Interviewer: What surface of the target does the binder cover?

Designer: The target is a DUF3892 domain-containing protein from Microbacterium. The binder, a 92-residue minibinder, lays two helices across a patch of strands, an adjoining loop and the edge of a helix. Structures and outcomes alike come from computation, with nothing measured experimentally.

Interviewer: The target sequence is: MTLQVMAVRKDHDGNITHLRGAGWEATIERVIGDIDAGRYRYIVLVGGQAADVFVAPATTYWKQHLRTTADTTTRNTLDALPLFSSKDV

The starting binder is: SQNLTPEEQEYRVRRAQVLAQNLREIIEAIKKVKKLPKSEKRRRHLRELKRVFLEELRKMERNLKLLKPEERRKWAKEMRRLYREFLREVRN

Modelled complex:
Amino acid sequence: MTLQVMAVRKDHDGNITHLRGAGWEATIERVIGDIDAGRYRYIVLVGGQAADVFVAPATTYWKQHLRTTADTTTRNTLDALPLFSSKDV
Amino acid sequence: SQNLTPEEQEYRVRRAQVLAQNLREIIEAIKKVKKLPKSEKRRRHLRELKRVFLEELRKMERNLKLLKPEERRKWAKEMRRLYREFLREVRN
């Protein structure tokens, strides 16, 4: 099953904490687990074309995070998505 | 299993490509950390990168099982090449 990511939520440092699409919302940890386990494919639309979302491993300089096949060395496609607010209080 | 749809097969090839690139990036990170002066911090970084590489390698192994035989052989060869490069870097 394939889910489209349409928006993200970020913490104070600009790190993605949650992802949202049509009828779903999930933590980044859940999305990472889904990808690693093969439960779901996640995509983002870039210029009307699907780019796959993949897990980038933690290194000395980076925490584990998400990247896409449309990313460049200077641009993370997920970072460019619309932001959404947290759930109601 | 070999019951993947054509779309799923294409996804698994793209995943193999990304995993191979991730493995290369981890090797490059190891090379950069090795250039630092010897210290406990350097040793901890190298140990963590080794762990991360092996975890990523296991993801590749699982993904290979889902590939068609031709693609599986191709990516198994690349995985072995990357593992040998990793071993060379971590031996000193």
């Amino acid at each position: 099953m394939t889910l489209q990511v349409m928006a993200v939520r970020k913490d104070h440092d600009g790190n993605i904490t949650h992802l949202r699409g049509a009828g779903w919302e999930a933590t980044i940890e859940r999305v990472i687990g889904d990808i690693d386990a093969g439960r779901y494919r996640y995509i983002v639309l870039v210029g009307g074309q699907a780019a796959d979302v993949f897990v980038a491993p933690a290194t000395t300089y980076w925490k584990q995070h998400l990247r896409t096949t449309a990313d460049t060395t200077t641009r993370n496609t997920l970072d460019a998505l619309p932001l959404f607010s947290s759930k109601d209080v | 299993s070999q019951n993947l749809t054509p779309e799923e097969q294409e996804y698994r090839v793209r995943r193999a490509q990304v995993l191979a690139q991730n493995l290369r990036e981890i090797i490059e990170a190891i090379k950069k950390v090795k250039k630092l002066p010897k210290s406990e911090k350097r040793r901890r970084h190298l140990r963590e990168l080794k762990r991360v590489f092996l975890e990523e390698l296991r993801k590749m192994e699982r993904n290979l099982k889902l590939l068609k035989p031709e693609e599986r052989r191709k990516w198994a060869k690349e995985m072995r090449r990357l593992y040998r490069e990793f071993l060379r870097e971590v031996r000193n």

Each round mutates the best design so far, the parent sequence. What does R15W/E56R do?

Designer: It is predicted to bind much more weakly. In the parent, binder R15 on helix 1 forms a salt bridge with target D36 and rests against target F54, while binder E56 on helix 2 touches target P57. The variant has no reliable pose, and the loss cannot be assigned to either mutation.

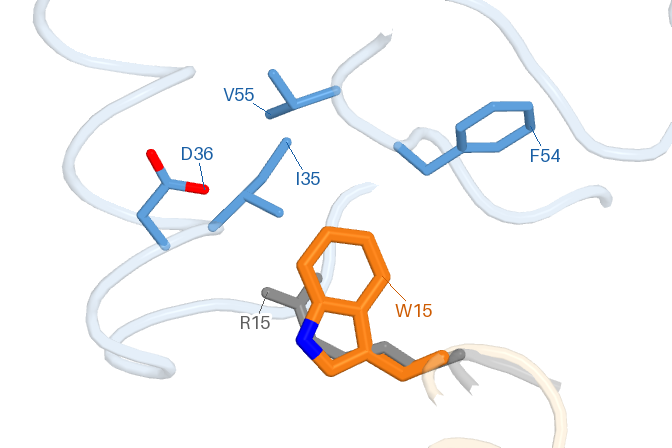
R15W near target I35, D36, F54 and V55, with the old side chain gray, the new one orange and target residues blue. Throughout, dashed lines are the polar contacts of just the one model drawn; the text counts only contacts that most of the models share.

Interviewer: And R15D alone?

Designer: Again the prediction is much weaker binding, with no dependable placement. Aspartate puts a negative charge where arginine pairs with target D36, so repulsion is plausible. It also offers less surface to target F54.

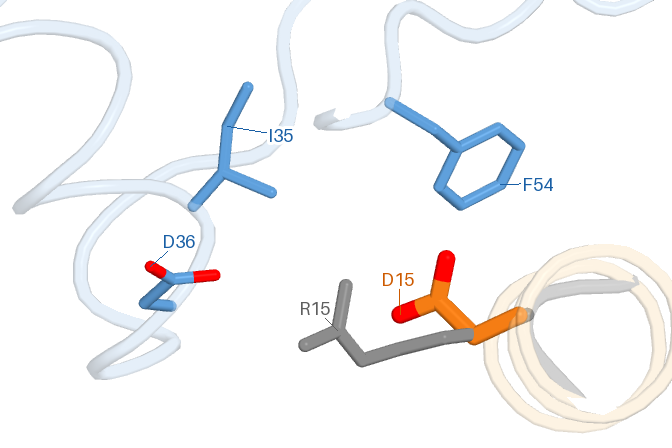
R15D laid onto the parent's pose, near target I35, D36 and F54.

Interviewer: What about E25G, further along helix 1?

Designer: That is predicted to bind more weakly. Binder E25 makes a salt bridge with target R67, whereas glycine keeps no lasting contact. The missing charge pair probably matters, and glycine may also loosen the helix.

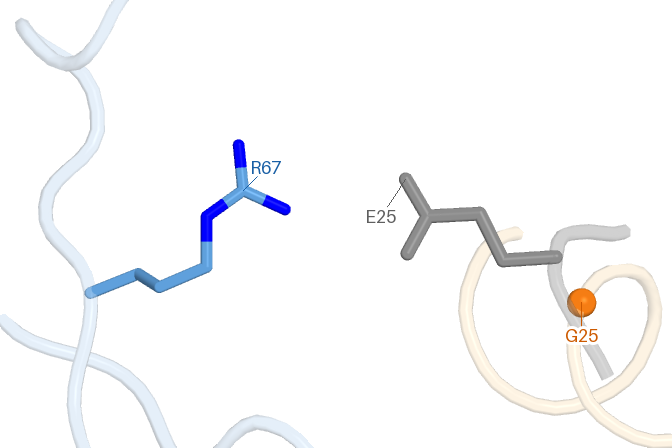
E25G with target R67.

Interviewer: How does E25Y/V52P fare?

Designer: Predicted binding is far weaker, and no convincing pose emerges. Tyrosine cannot supply the salt bridge to target R67. Binder V52 lies against target P57 and A58, and proline there could distort helix 2 because it lacks a backbone hydrogen-bond donor. Either change could be responsible.

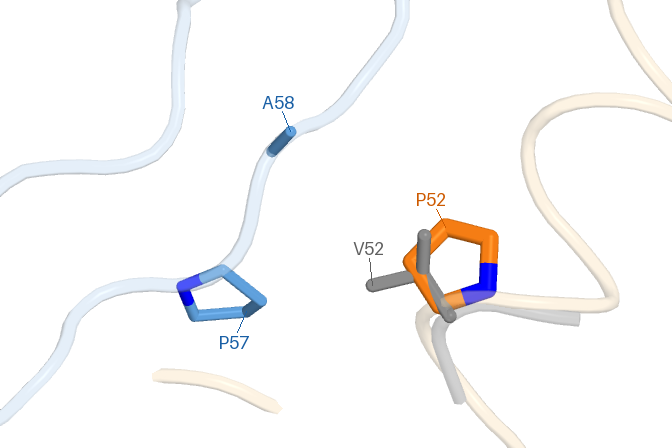
V52P beside target P57 and A58.

Interviewer: Next is Y11F/E56I.

Designer: This pair is expected to bind much more weakly. Binder Y11, on helix 1, normally lies against target R41, D52 and F54, and binder E56 against target P57. Both mutations remove polar groups, but without a trustworthy pose the contacts cannot explain the result.

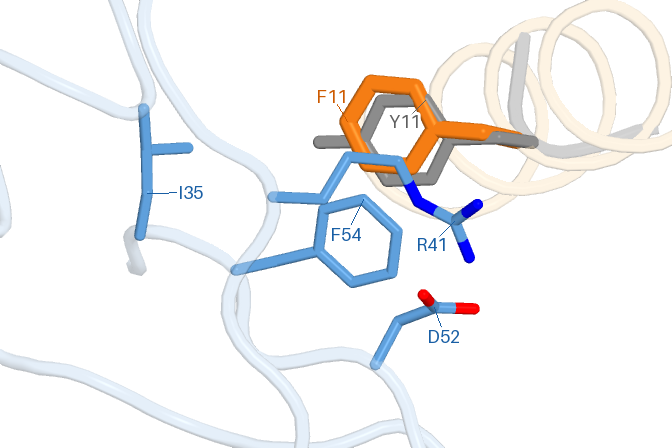
Y11F laid onto the parent's pose, near target I35, R41, D52 and F54.

Interviewer: What happens with E56K/K59S on helix 2?

Designer: The model predicts much weaker binding and cannot place the binder with confidence. Serine gives up the salt bridge from binder K59 to target D36, and lysine reverses the charge beside target P57. All three variants that change binder E56 fare badly, but each carries a second mutation, so its own role stays uncertain.

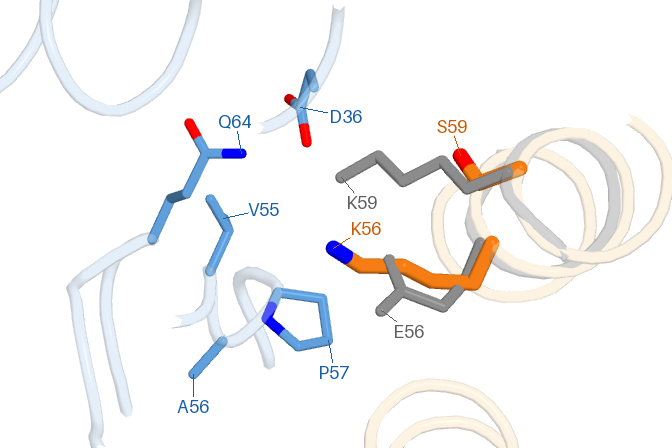
E56K/K59S laid onto the parent's pose, near target D36, V55, A56, P57 and Q64.

Interviewer: And L49D, on the same helix?

Designer: It is predicted to bind much more tightly and becomes the parent sequence. Leucine only leans on target T59. Aspartate keeps that contact and adds hydrogen bonds to target T60, including its backbone. A short carboxylate is a good acceptor for a loop's exposed amide and hydroxyl groups, which probably explains the gain.

Helix 1 changes its contacts too. Binder E25 now meets target W62 and binder A29 meets target T59 and Y61, while binder I26 eases away from target P57.

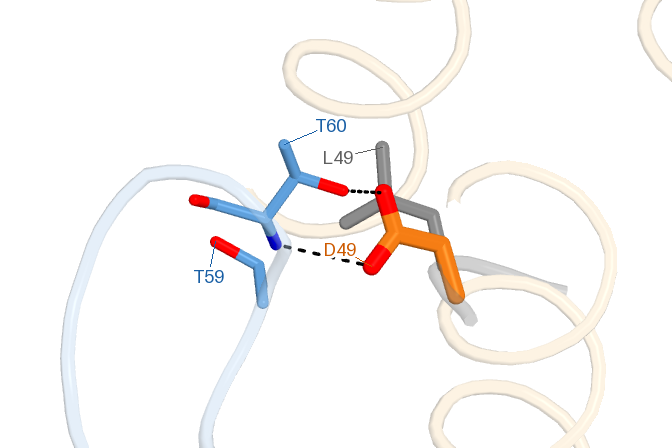
L49D beside target T59 and T60.

Interviewer: On that parent, what does Y11Q/R15L do?

Designer: Binding is predicted to be far weaker, with no reliable pose. Both original binder residues touch target F54, and Y11 also covers target R41 and D52. Losing an aromatic ring and a long side chain together may leave this strand surface poorly covered, though their effects cannot be separated.

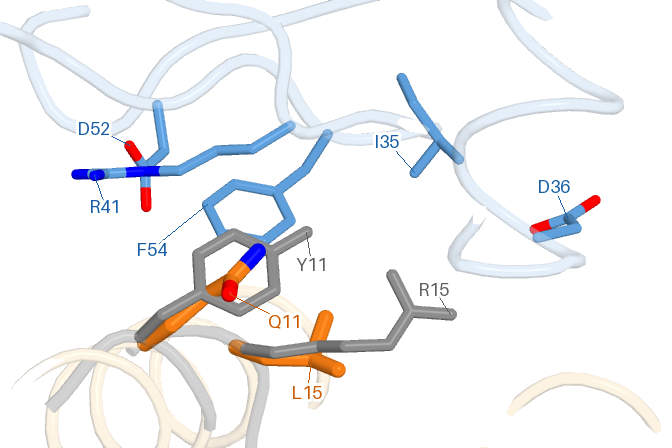
Y11Q/R15L near target I35, D36, R41, D52 and F54.

Interviewer: What about Y11F by itself?

Designer: That is also predicted to bind much more weakly. Phenylalanine still touches target R41 and D52 but loses target F54. The only chemical difference is a hydroxyl, which may help seat the ring beside those charged residues, although no specific hydrogen bond is evident. This mutation could therefore account for the earlier Y11F/E56I result.

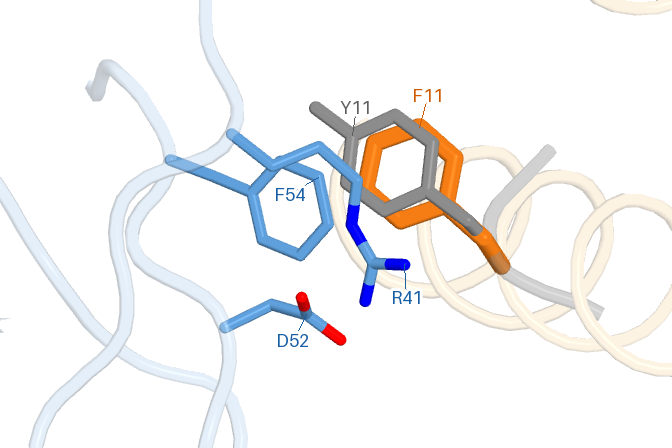
Y11F with target R41, D52 and F54.

Interviewer: How about E7R/L36K?

Designer: The computed binding is weaker. Binder E7, early in helix 1, has a salt bridge with target R41, while arginine brings a like charge and hardly reaches it. Binder L36, in a loop, only grazes target Y61, and lysine grazes target T60 and Y61. The lost charge pair is the likelier cause, but it is not isolated.

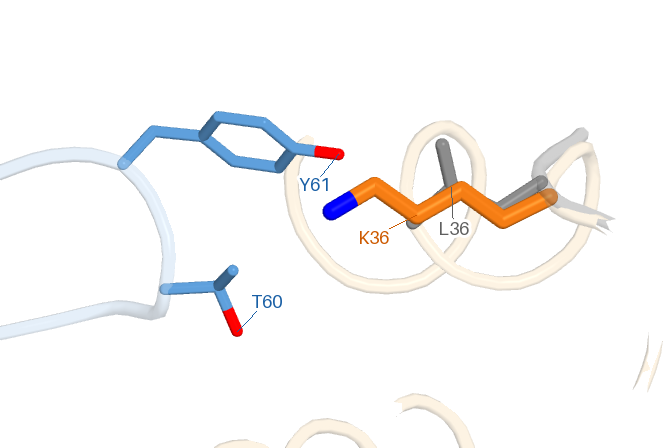
L36K near target T60 and Y61.

Interviewer: And R15Y/H45D?

Designer: Predicted binding is about the same, so the parent stays. Tyrosine rests on target F54 as arginine does, and aspartate replaces histidine on helix 2 against target T60. Binder R14, V18 and N22 gain contacts around the target's strands, while binder A29, V33 and D49 lose some with its loop, perhaps an even trade. Binder R15 no longer pairs with target D36 in this parent, which may be why its charge can go.

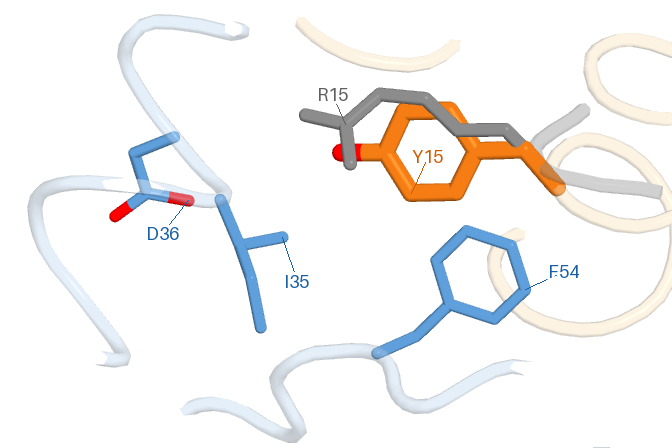
R15Y near target I35, D36 and F54.

Interviewer: What comes of N22A/D49A?

Designer: Much weaker binding is predicted. Binder N22, on helix 1, hydrogen-bonds to target R67 and the backbone of target V55, while alanine keeps only the contact with target P57. Alanine at binder position 49 loses its hold on target T59 and T60. Binder I26 returns to target P57, but binder Y11 and R15 leave target F54, and binder E25 leaves target W62. Removing two sets of hydrogen bonds seems to unsettle the wider interface.

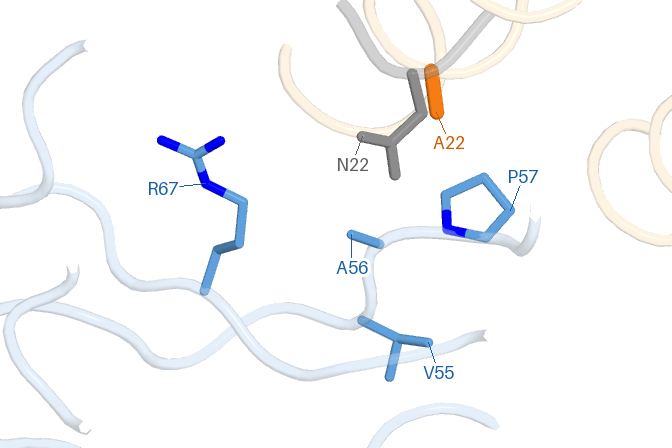
N22A with target V55, A56, P57 and R67.

Interviewer: Next is V18N/E61A.

Designer: This one is predicted to bind more tightly, and both mutations pass into the parent sequence. Binder V18, on helix 1, simply touches target F54. Asparagine preserves that and adds hydrogen bonds to target R67 and the backbone of target V55, suggesting that its amide suits this polar strand edge. Binder position 61, on helix 2, has no steady target contact before or after. The contacts point to V18N, but an indirect contribution from E61A remains possible.

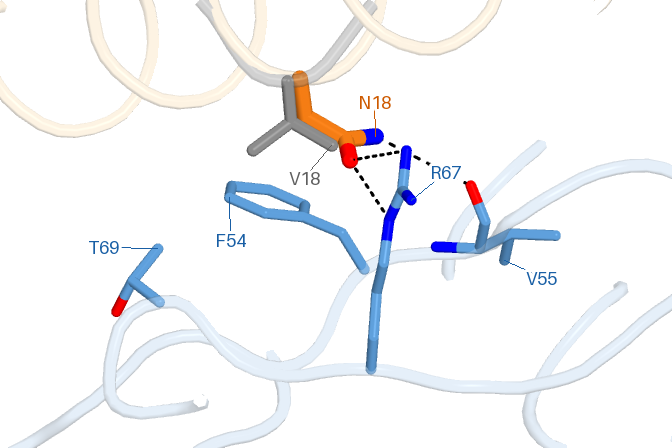
V18N with target F54, V55, R67 and T69.

Interviewer: What does V33I do?

Designer: It leaves predicted binding essentially unchanged and is not kept. Both side chains sit on helix 1 against target T60 and Y61, but the backbone hydrogen bond to Y61 disappears with isoleucine. Binder D49 gains a packing contact with target T60, and binder N22 loses its bond to target R67. The extra carbon appears to bring no net benefit.

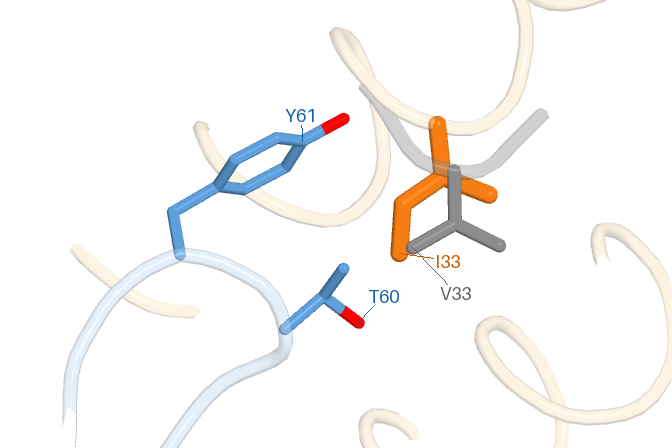
V33I against target T60 and Y61.

Interviewer: And E25D/H45F?

Designer: The pair is expected to bind about as tightly as the parent, which stays. Aspartate retains both the salt bridge to target R67 and the contact with target W62, and phenylalanine touches target T60 as histidine does. Taken with E25G, this suggests that charge matters more than length at binder position 25.

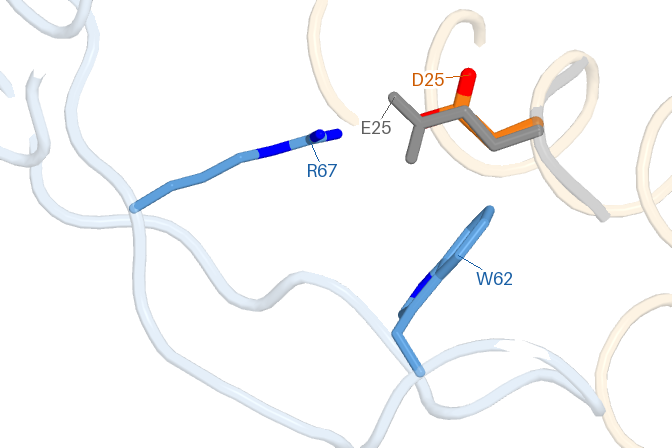
E25D with target W62 and R67.

Interviewer: How does I26R fare?

Designer: It is predicted to bind far more weakly. Binder I26, on helix 1, only brushes target P57 and T59, and arginine brushes T59 alone. Yet binder R14 loses its contact with target F54, binder E25 with target W62, and binder A29 with target T59. A long, charged side chain may disturb how the helix sits, since the direct contacts explain little.

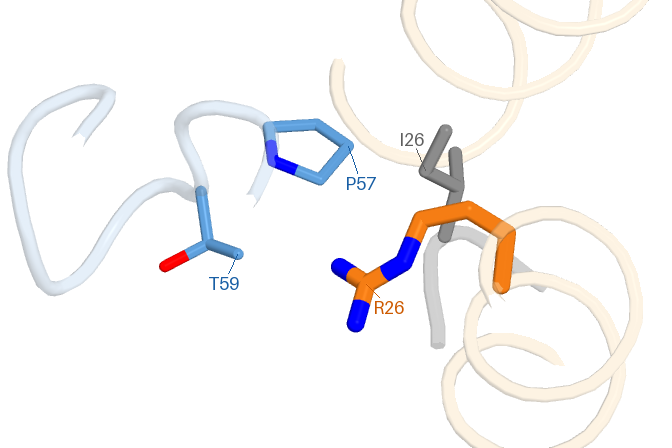
I26R near target P57 and T59.

Interviewer: What about K59R?

Designer: Predicted binding holds level, so lysine stays. Arginine on helix 2 makes the same contact and salt bridge with target D36, so either positive side chain seems to serve.

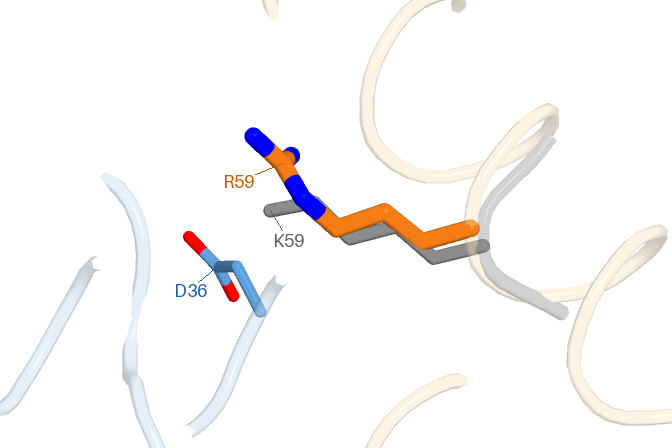
K59R with target D36.

Interviewer: Which design comes out best overall?

Designer: The one carrying V18N/L49D/E61A. It has a confidently modelled interface and is predicted to bind much more tightly than the starting binder.

Its sequence is: SQNLTPEEQEYRVRRAQNLAQNLREIIEAIKKVKKLPKSEKRRRHLREDKRVFLEELRKMARNLKLLKPEERRKWAKEMRRLYREFLREVRN

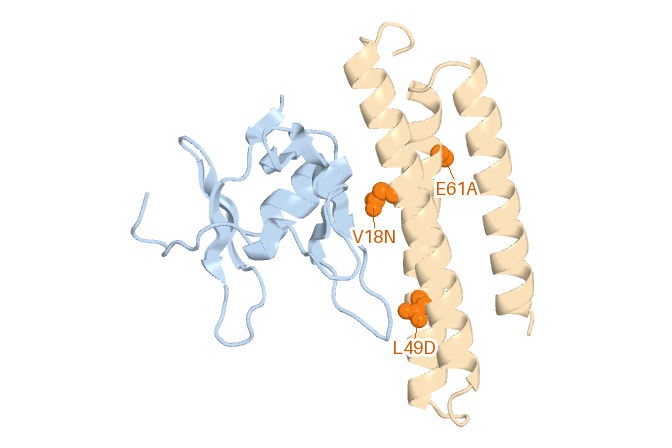
The final complex, with the target pale blue, the binder pale orange and side chains that differ from the start as orange spheres.

Interviewer: So what does this target want from a binder?

Designer: The predictions favor short polar side chains that reach its exposed backbone. The clearest case is aspartate at binder position 49, bonding to target T60. Asparagines at binder positions 18 and 22 bond to target V55 and R67, though their support comes from paired mutations.

Around those anchors, the predictions favor tyrosine at binder position 11, over target R41, D52 and F54, and a large side chain, arginine or perhaps tyrosine, at position 15 against target F54. Charges should complement the target: an acid at binder position 25 for target R67, lysine or arginine at position 59 for target D36, and probably glutamate at position 7 for target R41. Binder positions 33 and 45 appear more forgiving.

The changes to avoid in the binder are phenylalanine at 11, aspartate at 15, glycine at 25 and arginine at 26. Proline within helix 2 and replacing E56 also look risky, on less direct evidence.